A minibinder for a nucleoside 2-deoxyribosyltransferase from Mytilinidiaceae

Target sequence: MSATDSRNIQNLPPPWLREKVEITLPQAPSNSKPHADFQTIIAQNTLSVKEQPSVFLAGSIEMGKAIQWQNNMTDHLKHAAVTVLNPRCGNWDPNTVSDISDPTFRGQVEWELEAMNKATVIAMYLDENTVSPISLLELGLFATSGKLVVCCPKAFWRKGNVQVMAKAYGFSLLETYEEFLPVVKERLGIKTE

Starting binder, 63 residues: MTIKELQEKIIILFPAMEDEDLEELVELANELKEKDIENGGEYLAQVADDIIKEVEEYEKEKQ

A model of the two together, with the target as the first chain:
């Protein structure tokens, strides 16, 4: 990073100093029947991935503050013979017991790291209303993997740093979910028309 | 610890963010920041600073 001229970094004030942005994601076509080979593996279930492309849905969770983009992405992919590795339970309640010392928290994160290592594609969405330091660490950890596709909206506060990393390491960087979705599909070998 | 080991350990500890882990988390983040700077890096050092600041804000809210 020191070889990169920092004068071109375009970061923003942190999200706690800014008004929240309304986020709307494009809805998948109404379709009740997934592809026969479509597979979803949700956190802490056995990582027995079929012999087909797989995508890990990385990105901002922040105790339920982040938009439920993982469900949206899954709906958009269910027509294809792919495996979705989804770290989000969907039922996380930020008001649940605060003193959980359960090893399953750490088992959850260890599962996520293993899933990212196994995945064909790591699709990362950086919710512009979040700080997302763990996602940024994961970005750094997997920047050289060749698997990373990042959606970094214009209002994400560290977008300047993400842009520099994308230039340095060559992973795909998109600003909108509408651009992100077809790139993820292409990386999974899904034909788009 | 190596930068990779520090990243992995912080990734594990930060989501749990229990009171007894906060001091260790800040220590790991400071070490990550120092090592990234020693290597001439900026990205991980900035992420480490962001983590330290988030812990500080969390502790203020508990007051």
């Amino acid at each position: 990073m020191s070889a990169t001229d920092s004068r071109n970094i375009q970061n923003l004030p942190p999200p706690w100093l800014r008004e929240k942005v309304e986020i709307t994601l494009p809805q998948a076509p109404s379709n009740s029947k997934p592809h026969a080979d479509f597979q979803t593996i949700i956190a802490q279930n056995t990582l027995s991935v079929k012999e087909q492309p797989s995508v890990f849905l990385a990105g901002s969770i922040e105790m339920g503050k982040a938009i439920q983009w993982q469900n949206n992405m899954t709906d958009h992919l269910k027509h294809a013979a792919v495996t979705v590795l989804n770290p989000r339970c969907g039922n996380w309640d930020p008001n649940t017991v605060s003193d959980i010392s359960d090893p399953t928290f750490r088992g959850q994160v260890e599962w996520e790291l293993e899933a990212m290592n196994k995945a064909t594609v790591i699709a990362m969405y950086l919710d512009e209303n979040t700080v997302s330091p763990i996602s940024l660490l994961e970005l750094g950890l997997f920047a050289t993997s060749g698997k990373l596709v990042v959606c970094c909206p214009k209002a994400f506060w560290r977008k300047g740093n993400v842009q520099v990393m994308a230039k340095a390491y060559g992973f795909s960087l998109l600003e909108t979910y509408e651009e992100f979705l077809p790139v993820v599909k292409e990386r999974l070998g899904i034909k788009t028309e | 610890m190596t930068i990779k080991e520090l990243q992995e350990k912080i990734i594990i500890l930060f989501p749990a963010m229990e009171d007894e882990d906060l001091e260790e988390l800040v220590e790991l983040a400071n070490e990550l920041k120092e090592k990234d700077i020693e290597n001439g890096g900026e990205y991980l050092a900035q992420v480490a600073d962001d983590i330290i600041k988030e812990v500080e804000e969390y502790e203020k809210e508990k007051q």

The site on the target is largely helical and hydrophobic, taking in V109, L113, P133, I134, L136, L137 and L141, along with charged R106 and the loop residues W157 and R158. The binder meets it mainly with helices 1 and 3. All structures and outcomes here are model predictions, and none is an experimental result. Each design is made from, and compared with, the best one so far, called the incumbent.

1. Might the design with D21->S and D50->E be expected to bind more poorly? Yes, far poorer binding is expected. In the incumbent, binder D21 in helix 2 forms a salt bridge with target R106, while D50 in helix 3 lies against target W157 and pairs with R158. Serine removes one charge and glutamate holds the other farther out. Either could matter, but the variant has no reliable pose to inspect.

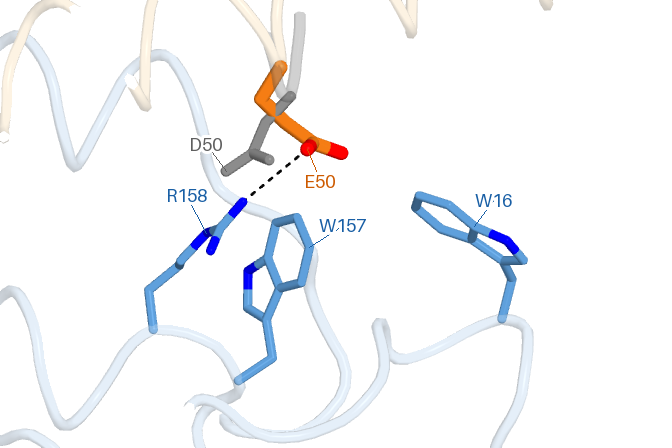
D50->E beside target W16, W157 and R158, with the old side chain gray, the new one orange and target residues blue. Throughout, dashed lines are the polar contacts of just the one model drawn; only those that persist from model to model count as bonds in the text.

2. Does the design with E18->K and Q46->T gain or lose predicted affinity? It is predicted to gain. In a binder loop, E18 has no lasting contact, whereas K18 reaches target D99, plausibly a better charge match. In helix 3, the shorter T46 keeps glutamine's contact with target R158. Binder I12 and A16 also pick up target V109 and F105, respectively. The credit cannot be divided, and both edits carry forward.

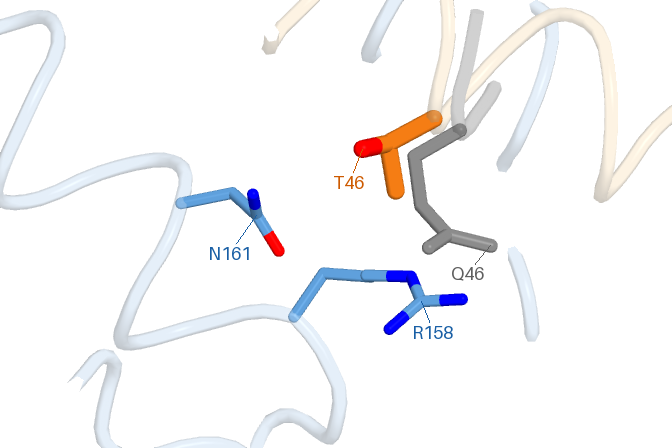
Q46->T with target R158 and N161.

3. How does I11->V change the computed affinity? It probably lowers it sharply. Binder I11 in helix 1 rests on target I134 and L137. Valine, one carbon smaller, keeps I134 and touches V109 but gives up L137. Binder E8 also loses target L141, and binder Y43 loses target L139. Isoleucine's extra reach seems to help seat the wider interface.

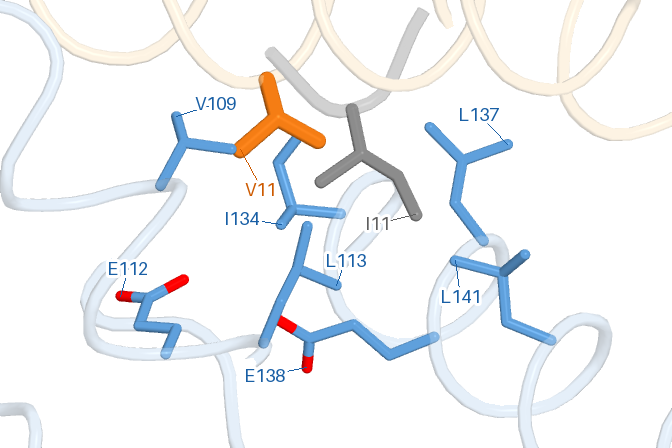
I11->V among target V109, L113, I134, L137 and their neighbors.

4. Would the design with L13->D, F14->L and V47->A be predicted to bind more weakly than the incumbent, or more strongly? Much more weakly, most likely. In the incumbent, binder L13 touches target I100, F14 covers target P133 and I134, and V47 meets target L136 and L137. One nonpolar contact receives a charge and two lose bulk, which may be why no dependable pose emerges.

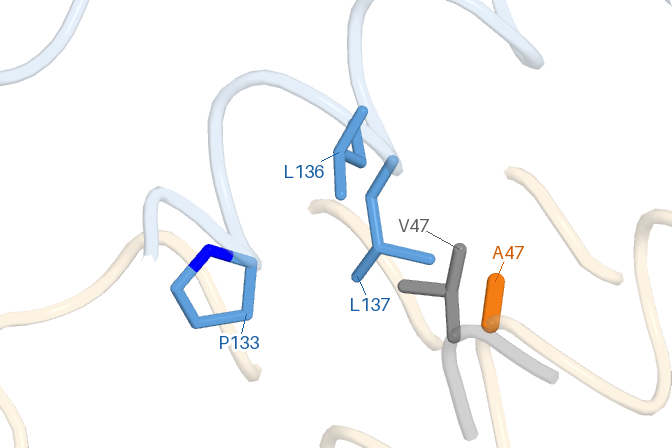
V47->A, laid onto the incumbent's pose, with target P133, L136 and L137.

5. Might K18->F with V47->M be expected to weaken binding? Yes, and by a wide margin. Binder F18 loses the lysine's contact with target D99. M47 retains target L136 and L137 and extends to R158 and N161. Binder P15 gains target V109, but binder I51 comes away from target P133. The longer methionine may disturb helix 3, though the loop edit could equally be responsible.

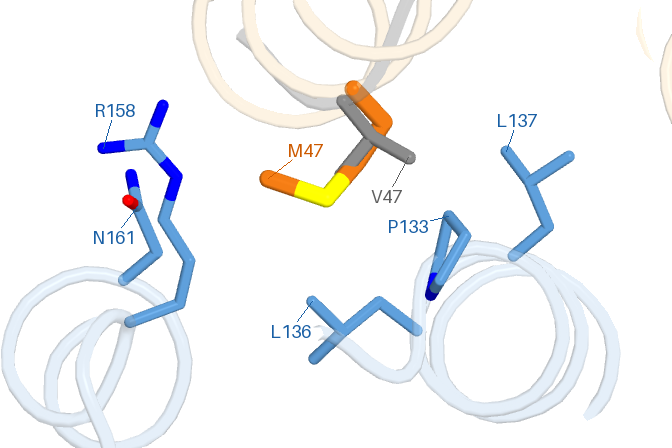
V47->M with target P133, L136, L137, R158 and N161.

6. Is modelled affinity gained or lost with A16->L, Y43->S and I51->M? A large loss is predicted, with no trustworthy pose. Binder Y43 hydrogen-bonds to the backbone of target L136 and lies against L136, L139, N161 and M165, a span serine is unlikely to cover. The other edits enlarge binder A16, by target S98 and F105, and reshape binder I51, on target P133 and L137. Any of the three could contribute.

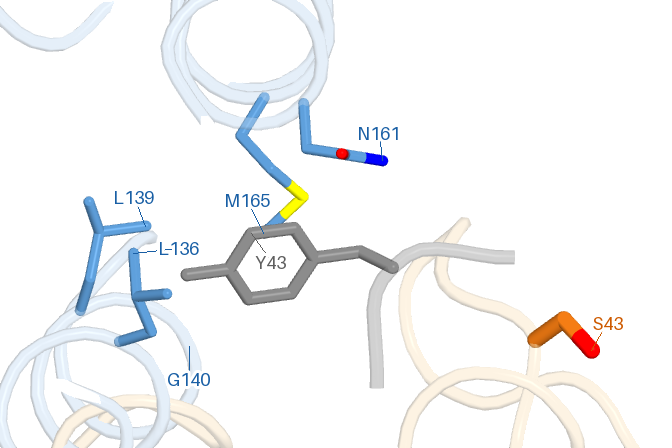
Y43->S, laid onto the incumbent's pose, with target L136, L139, G140, N161 and M165.

7. What does Q7->M do to the predicted affinity? It probably raises it. Binder Q7 in helix 1 touches target L141, and methionine keeps that contact while adding G140. A flexible, nonpolar side chain appears to suit this greasy surface better than an amide, which is costly to strip of water. M7 joins the incumbent.

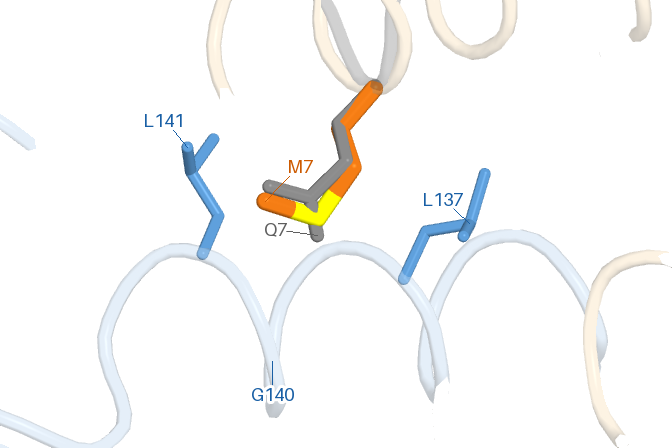
Q7->M with target L137, G140 and L141.

8. Would the E54->L design be expected to bind more weakly or more strongly? Far more weakly, most likely. Binder E54 in helix 3 lies against target V131, which looks like a fair partner for leucine, yet the variant finds no convincing pose. Glutamate's charge or length may matter, but that one contact does not explain the result.

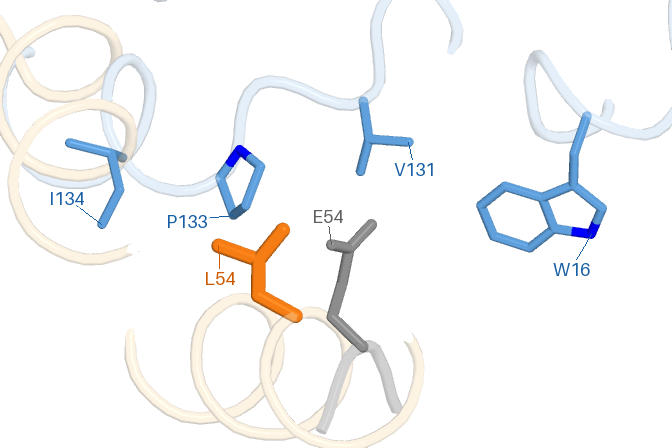
E54->L, laid onto the incumbent's pose, with target W16, V131, P133 and I134.

9. Is poorer binding expected from L32->V, D50->N and E54->Y? Yes, much poorer, and the pose is uncertain. Binder L32 in helix 2 only grazes target L137. Asparagine at binder 50 lacks the charge that pairs with target R158, and tyrosine puts a bulky ring at binder 54, by target V131. Losing both acids from helix 3 is a plausible cause, though it is not isolated.

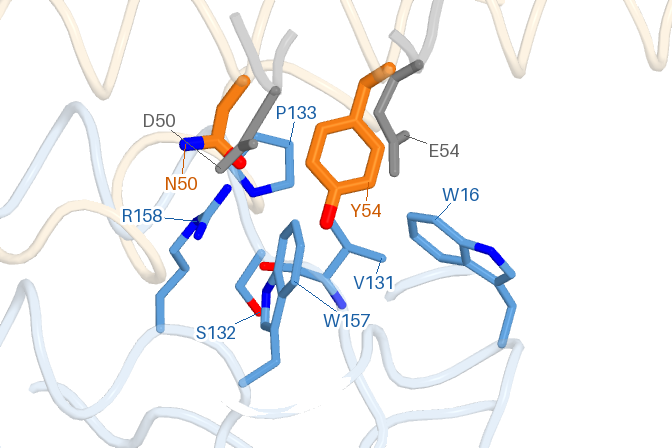
E54->Y and D50->N, laid onto the incumbent's pose, near target V131, P133, W157 and R158.

10. Does the design with K53->M and E57->R gain or lose computed affinity? It is predicted to lose a great deal. Neither of these helix 3 residues holds a steady contact with the target in the incumbent, and the variant cannot be placed reliably. One edit removes a charge and the other reverses one, but the contacts offer no explanation.

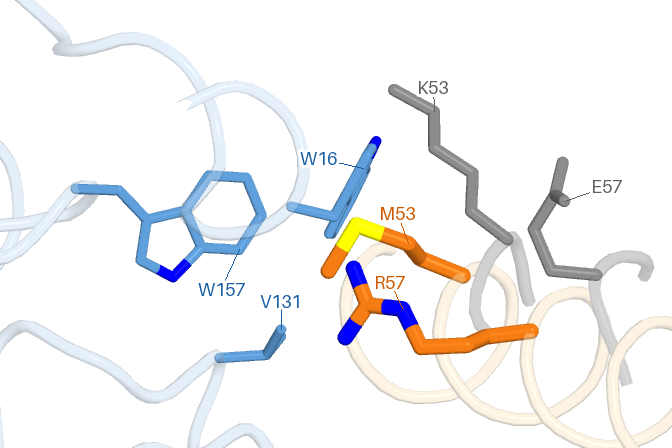
K53->M and E57->R, laid onto the incumbent's pose, with target W16, V131 and W157.

11. How do K4->Y, E42->A and E54->N change the predicted affinity? They probably lower it greatly, and the pose is unresolved. In the incumbent, binder K4 leans on target L141, E42 hydrogen-bonds to the backbone of target S6, and E54 meets target V131. Alanine's side chain cannot make that bond. Position 54 again loses its acid, which may matter even though asparagine is polar.

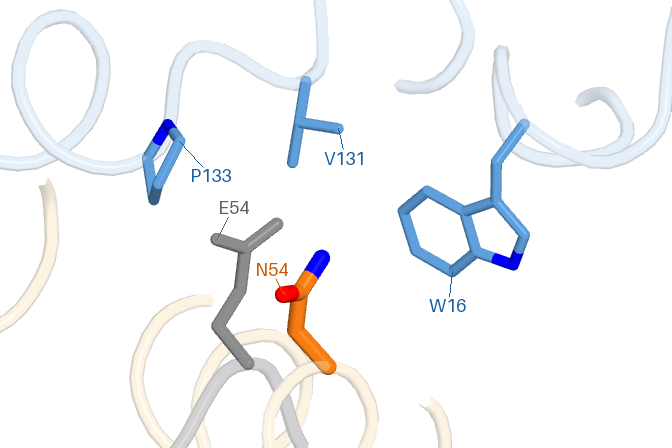
E54->N with target W16, V131 and P133.

12. Would I12->R, P15->L and D50->E make the predicted binding weaker or stronger? Much weaker, most likely, with no firm pose. Binder I12 sits on target I100 and L113, an awkward place for a charge, and binder P15 touches target F105. The edit at 50 again lengthens the partner of target R158. It also appears in design 1, which makes it suspect, but it is never tested alone.

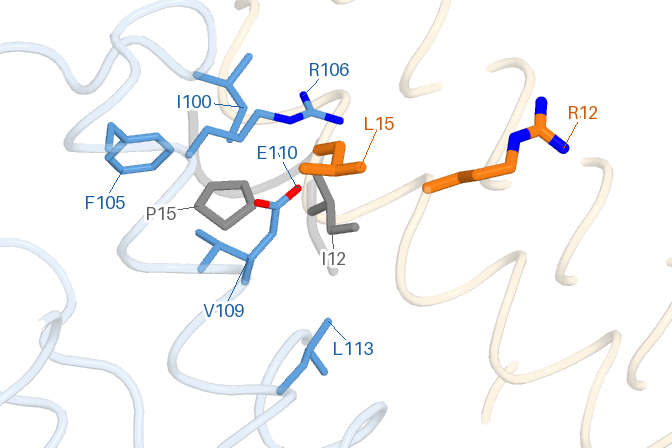
I12->R and P15->L, laid onto the incumbent's pose, near target I100, F105, R106, V109 and L113.

13. Might the D21->Y design be expected to bind more poorly? No, similar binding is expected. Binder D21 by now only brushes target I100 and no longer pairs with R106. Tyrosine settles against I100 with no clear predicted benefit, suggesting a tolerant position at the rim. The incumbent keeps D21.

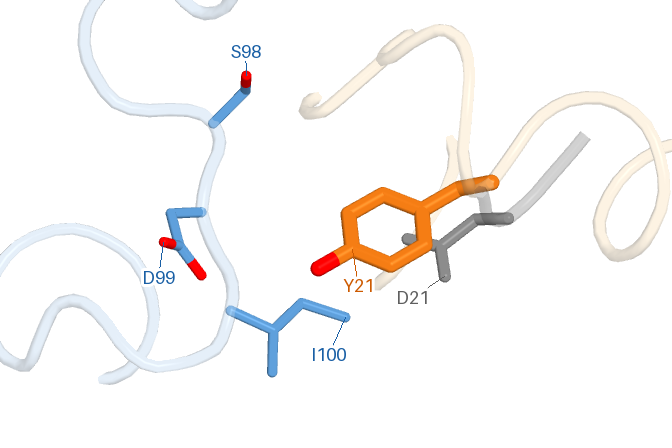
D21->Y with target S98, D99 and I100.

14. Is computed affinity gained or lost with L32->V and Y43->K? A heavy loss is predicted, and no credible pose is found. Lysine replaces the binder ring that lies on target L136, L139, N161 and M165 and bonds to the L136 backbone, bringing a charge to a mostly nonpolar patch. That seems the likelier cause, although shrinking binder L32, which hardly reaches target L137, might unsettle the binder's own fold.

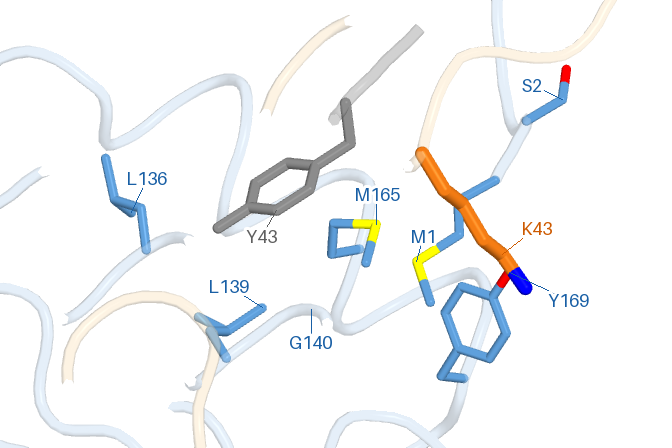
Y43->K, laid onto the incumbent's pose, near target L136, L139, M165 and Y169.

15. What do K4->Y, A16->V and L32->W do to the modelled affinity? They probably reduce it steeply. In the incumbent, binder K4 touches target L141, A16 nestles against target D99, I100 and F105, and L32 skims target L137. All three edits add bulk, so crowding is possible, but without a settled pose it cannot be located.

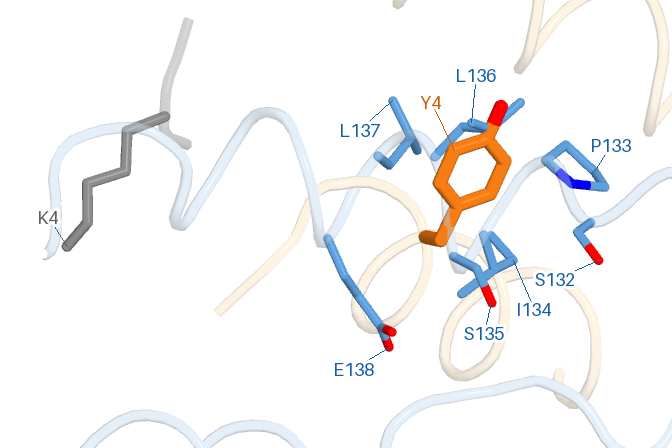
K4->Y, laid onto the incumbent's pose, with target residues S132 through E138.

16. Would the design with I12->L, E42->D and I51->T be predicted to bind more weakly or more strongly? Far more weakly, most likely. Binder residue 12 trades target I100 and L113 for V109. D42 loses the hydrogen bond to target S6 and sits near target D5, a like charge. The smaller, polar T51 lets go of target P133 and L137, and binder A16 loses target F105. Repulsion and lost packing may both contribute.

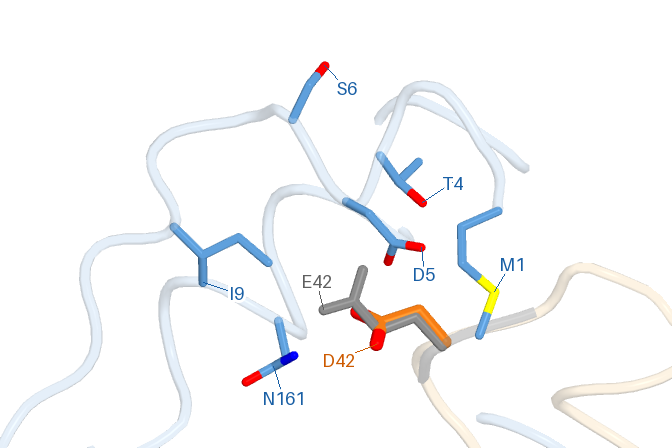
E42->D near target T4, D5, S6 and I9.

17. Might K53->M alone be expected to weaken binding? Yes, severely. Neither lysine nor methionine at binder 53 keeps a steady contact with the target, yet the pose shifts, and binder M7, E8 and I11 lose target G140, L141 and L113, respectively. The contacts do not show why helix 1 responds. This edit could by itself account for design 10.

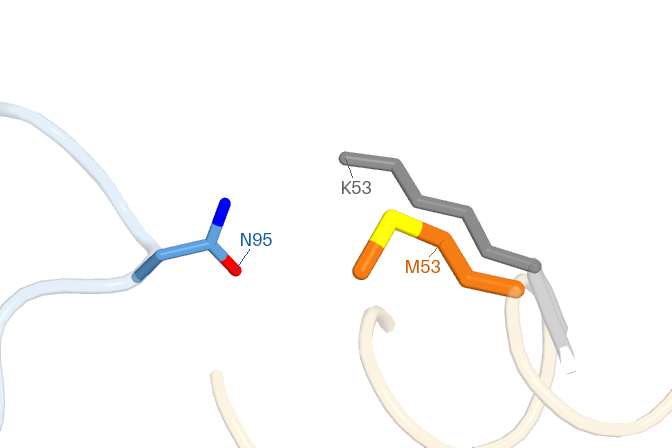
K53->M with target N95, the old binder laid onto the new pose.

18. Does the design with E8->I, P15->K and E57->R gain or lose modelled affinity? It is predicted to gain. Binder residue 8 moves from target L141 to L113, a natural partner for isoleucine. K15 leaves the proline's contact with target F105, lies along V109 and I134, and forms a salt bridge with E112. R57 reaches target W16, where glutamate had no stable contact. Binder M7 trades target G140 for L137, while binder I11 and I12 release target L113. No edit can be singled out, and all three are kept.

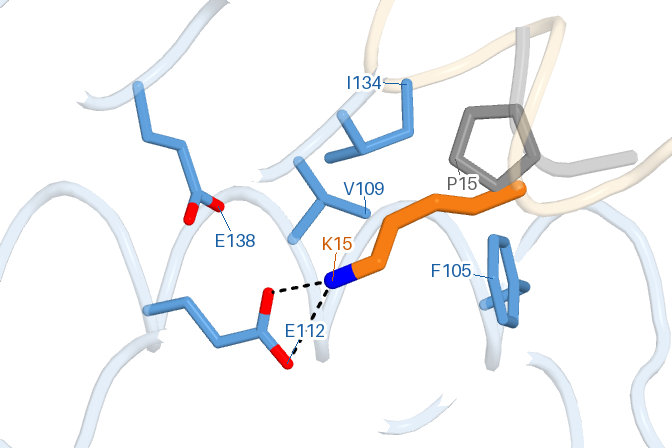
P15->K with target F105, V109, E112, I134 and E138.

Design 18 is the best overall, with a confidently modelled interface and far better predicted binding than the start. It carries Q7->M, E8->I, P15->K, E18->K, Q46->T and E57->R.

Final binder: MTIKELMIKIIILFKAMKDEDLEELVELANELKEKDIENGGEYLATVADDIIKEVERYEKEKQ

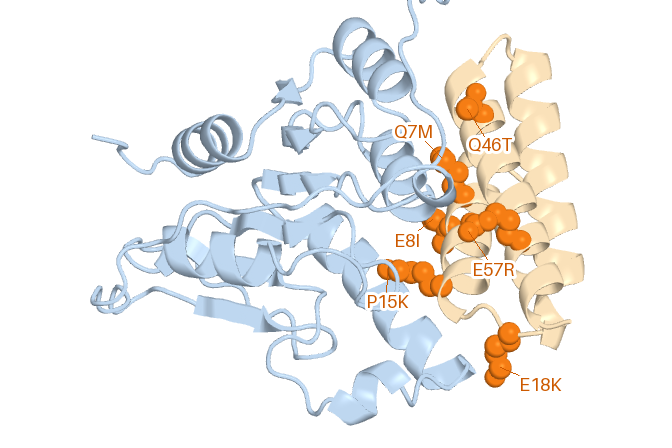
The final complex, with the target pale blue, the binder pale orange and side chains that differ from the start as orange spheres.

The predictions favor a binder that covers the target's hydrophobic helices with closely fitted nonpolar side chains. Binder M7, I10, I11, V47 and I51 surround target L137, F14 covers target P133 and I134, and Y43 brings a ring and a backbone hydrogen bond to target L136. Single edits support methionine at 7 and isoleucine at 11, while the evidence for the others comes from contacts or combined edits.

Around this core, the predictions favor binder D50 against target R158 and, as a group, binder I8, K15 and R57 against target L113, E112 and W16. Binder K53 and E54 are worth keeping although their contacts do not say why, and position 21 tolerates tyrosine. Avoid valine at 11, methionine at 53 and leucine at 54, and be wary of shrinking the core residues, placing charges on nonpolar patches or bringing an acid close to target D5.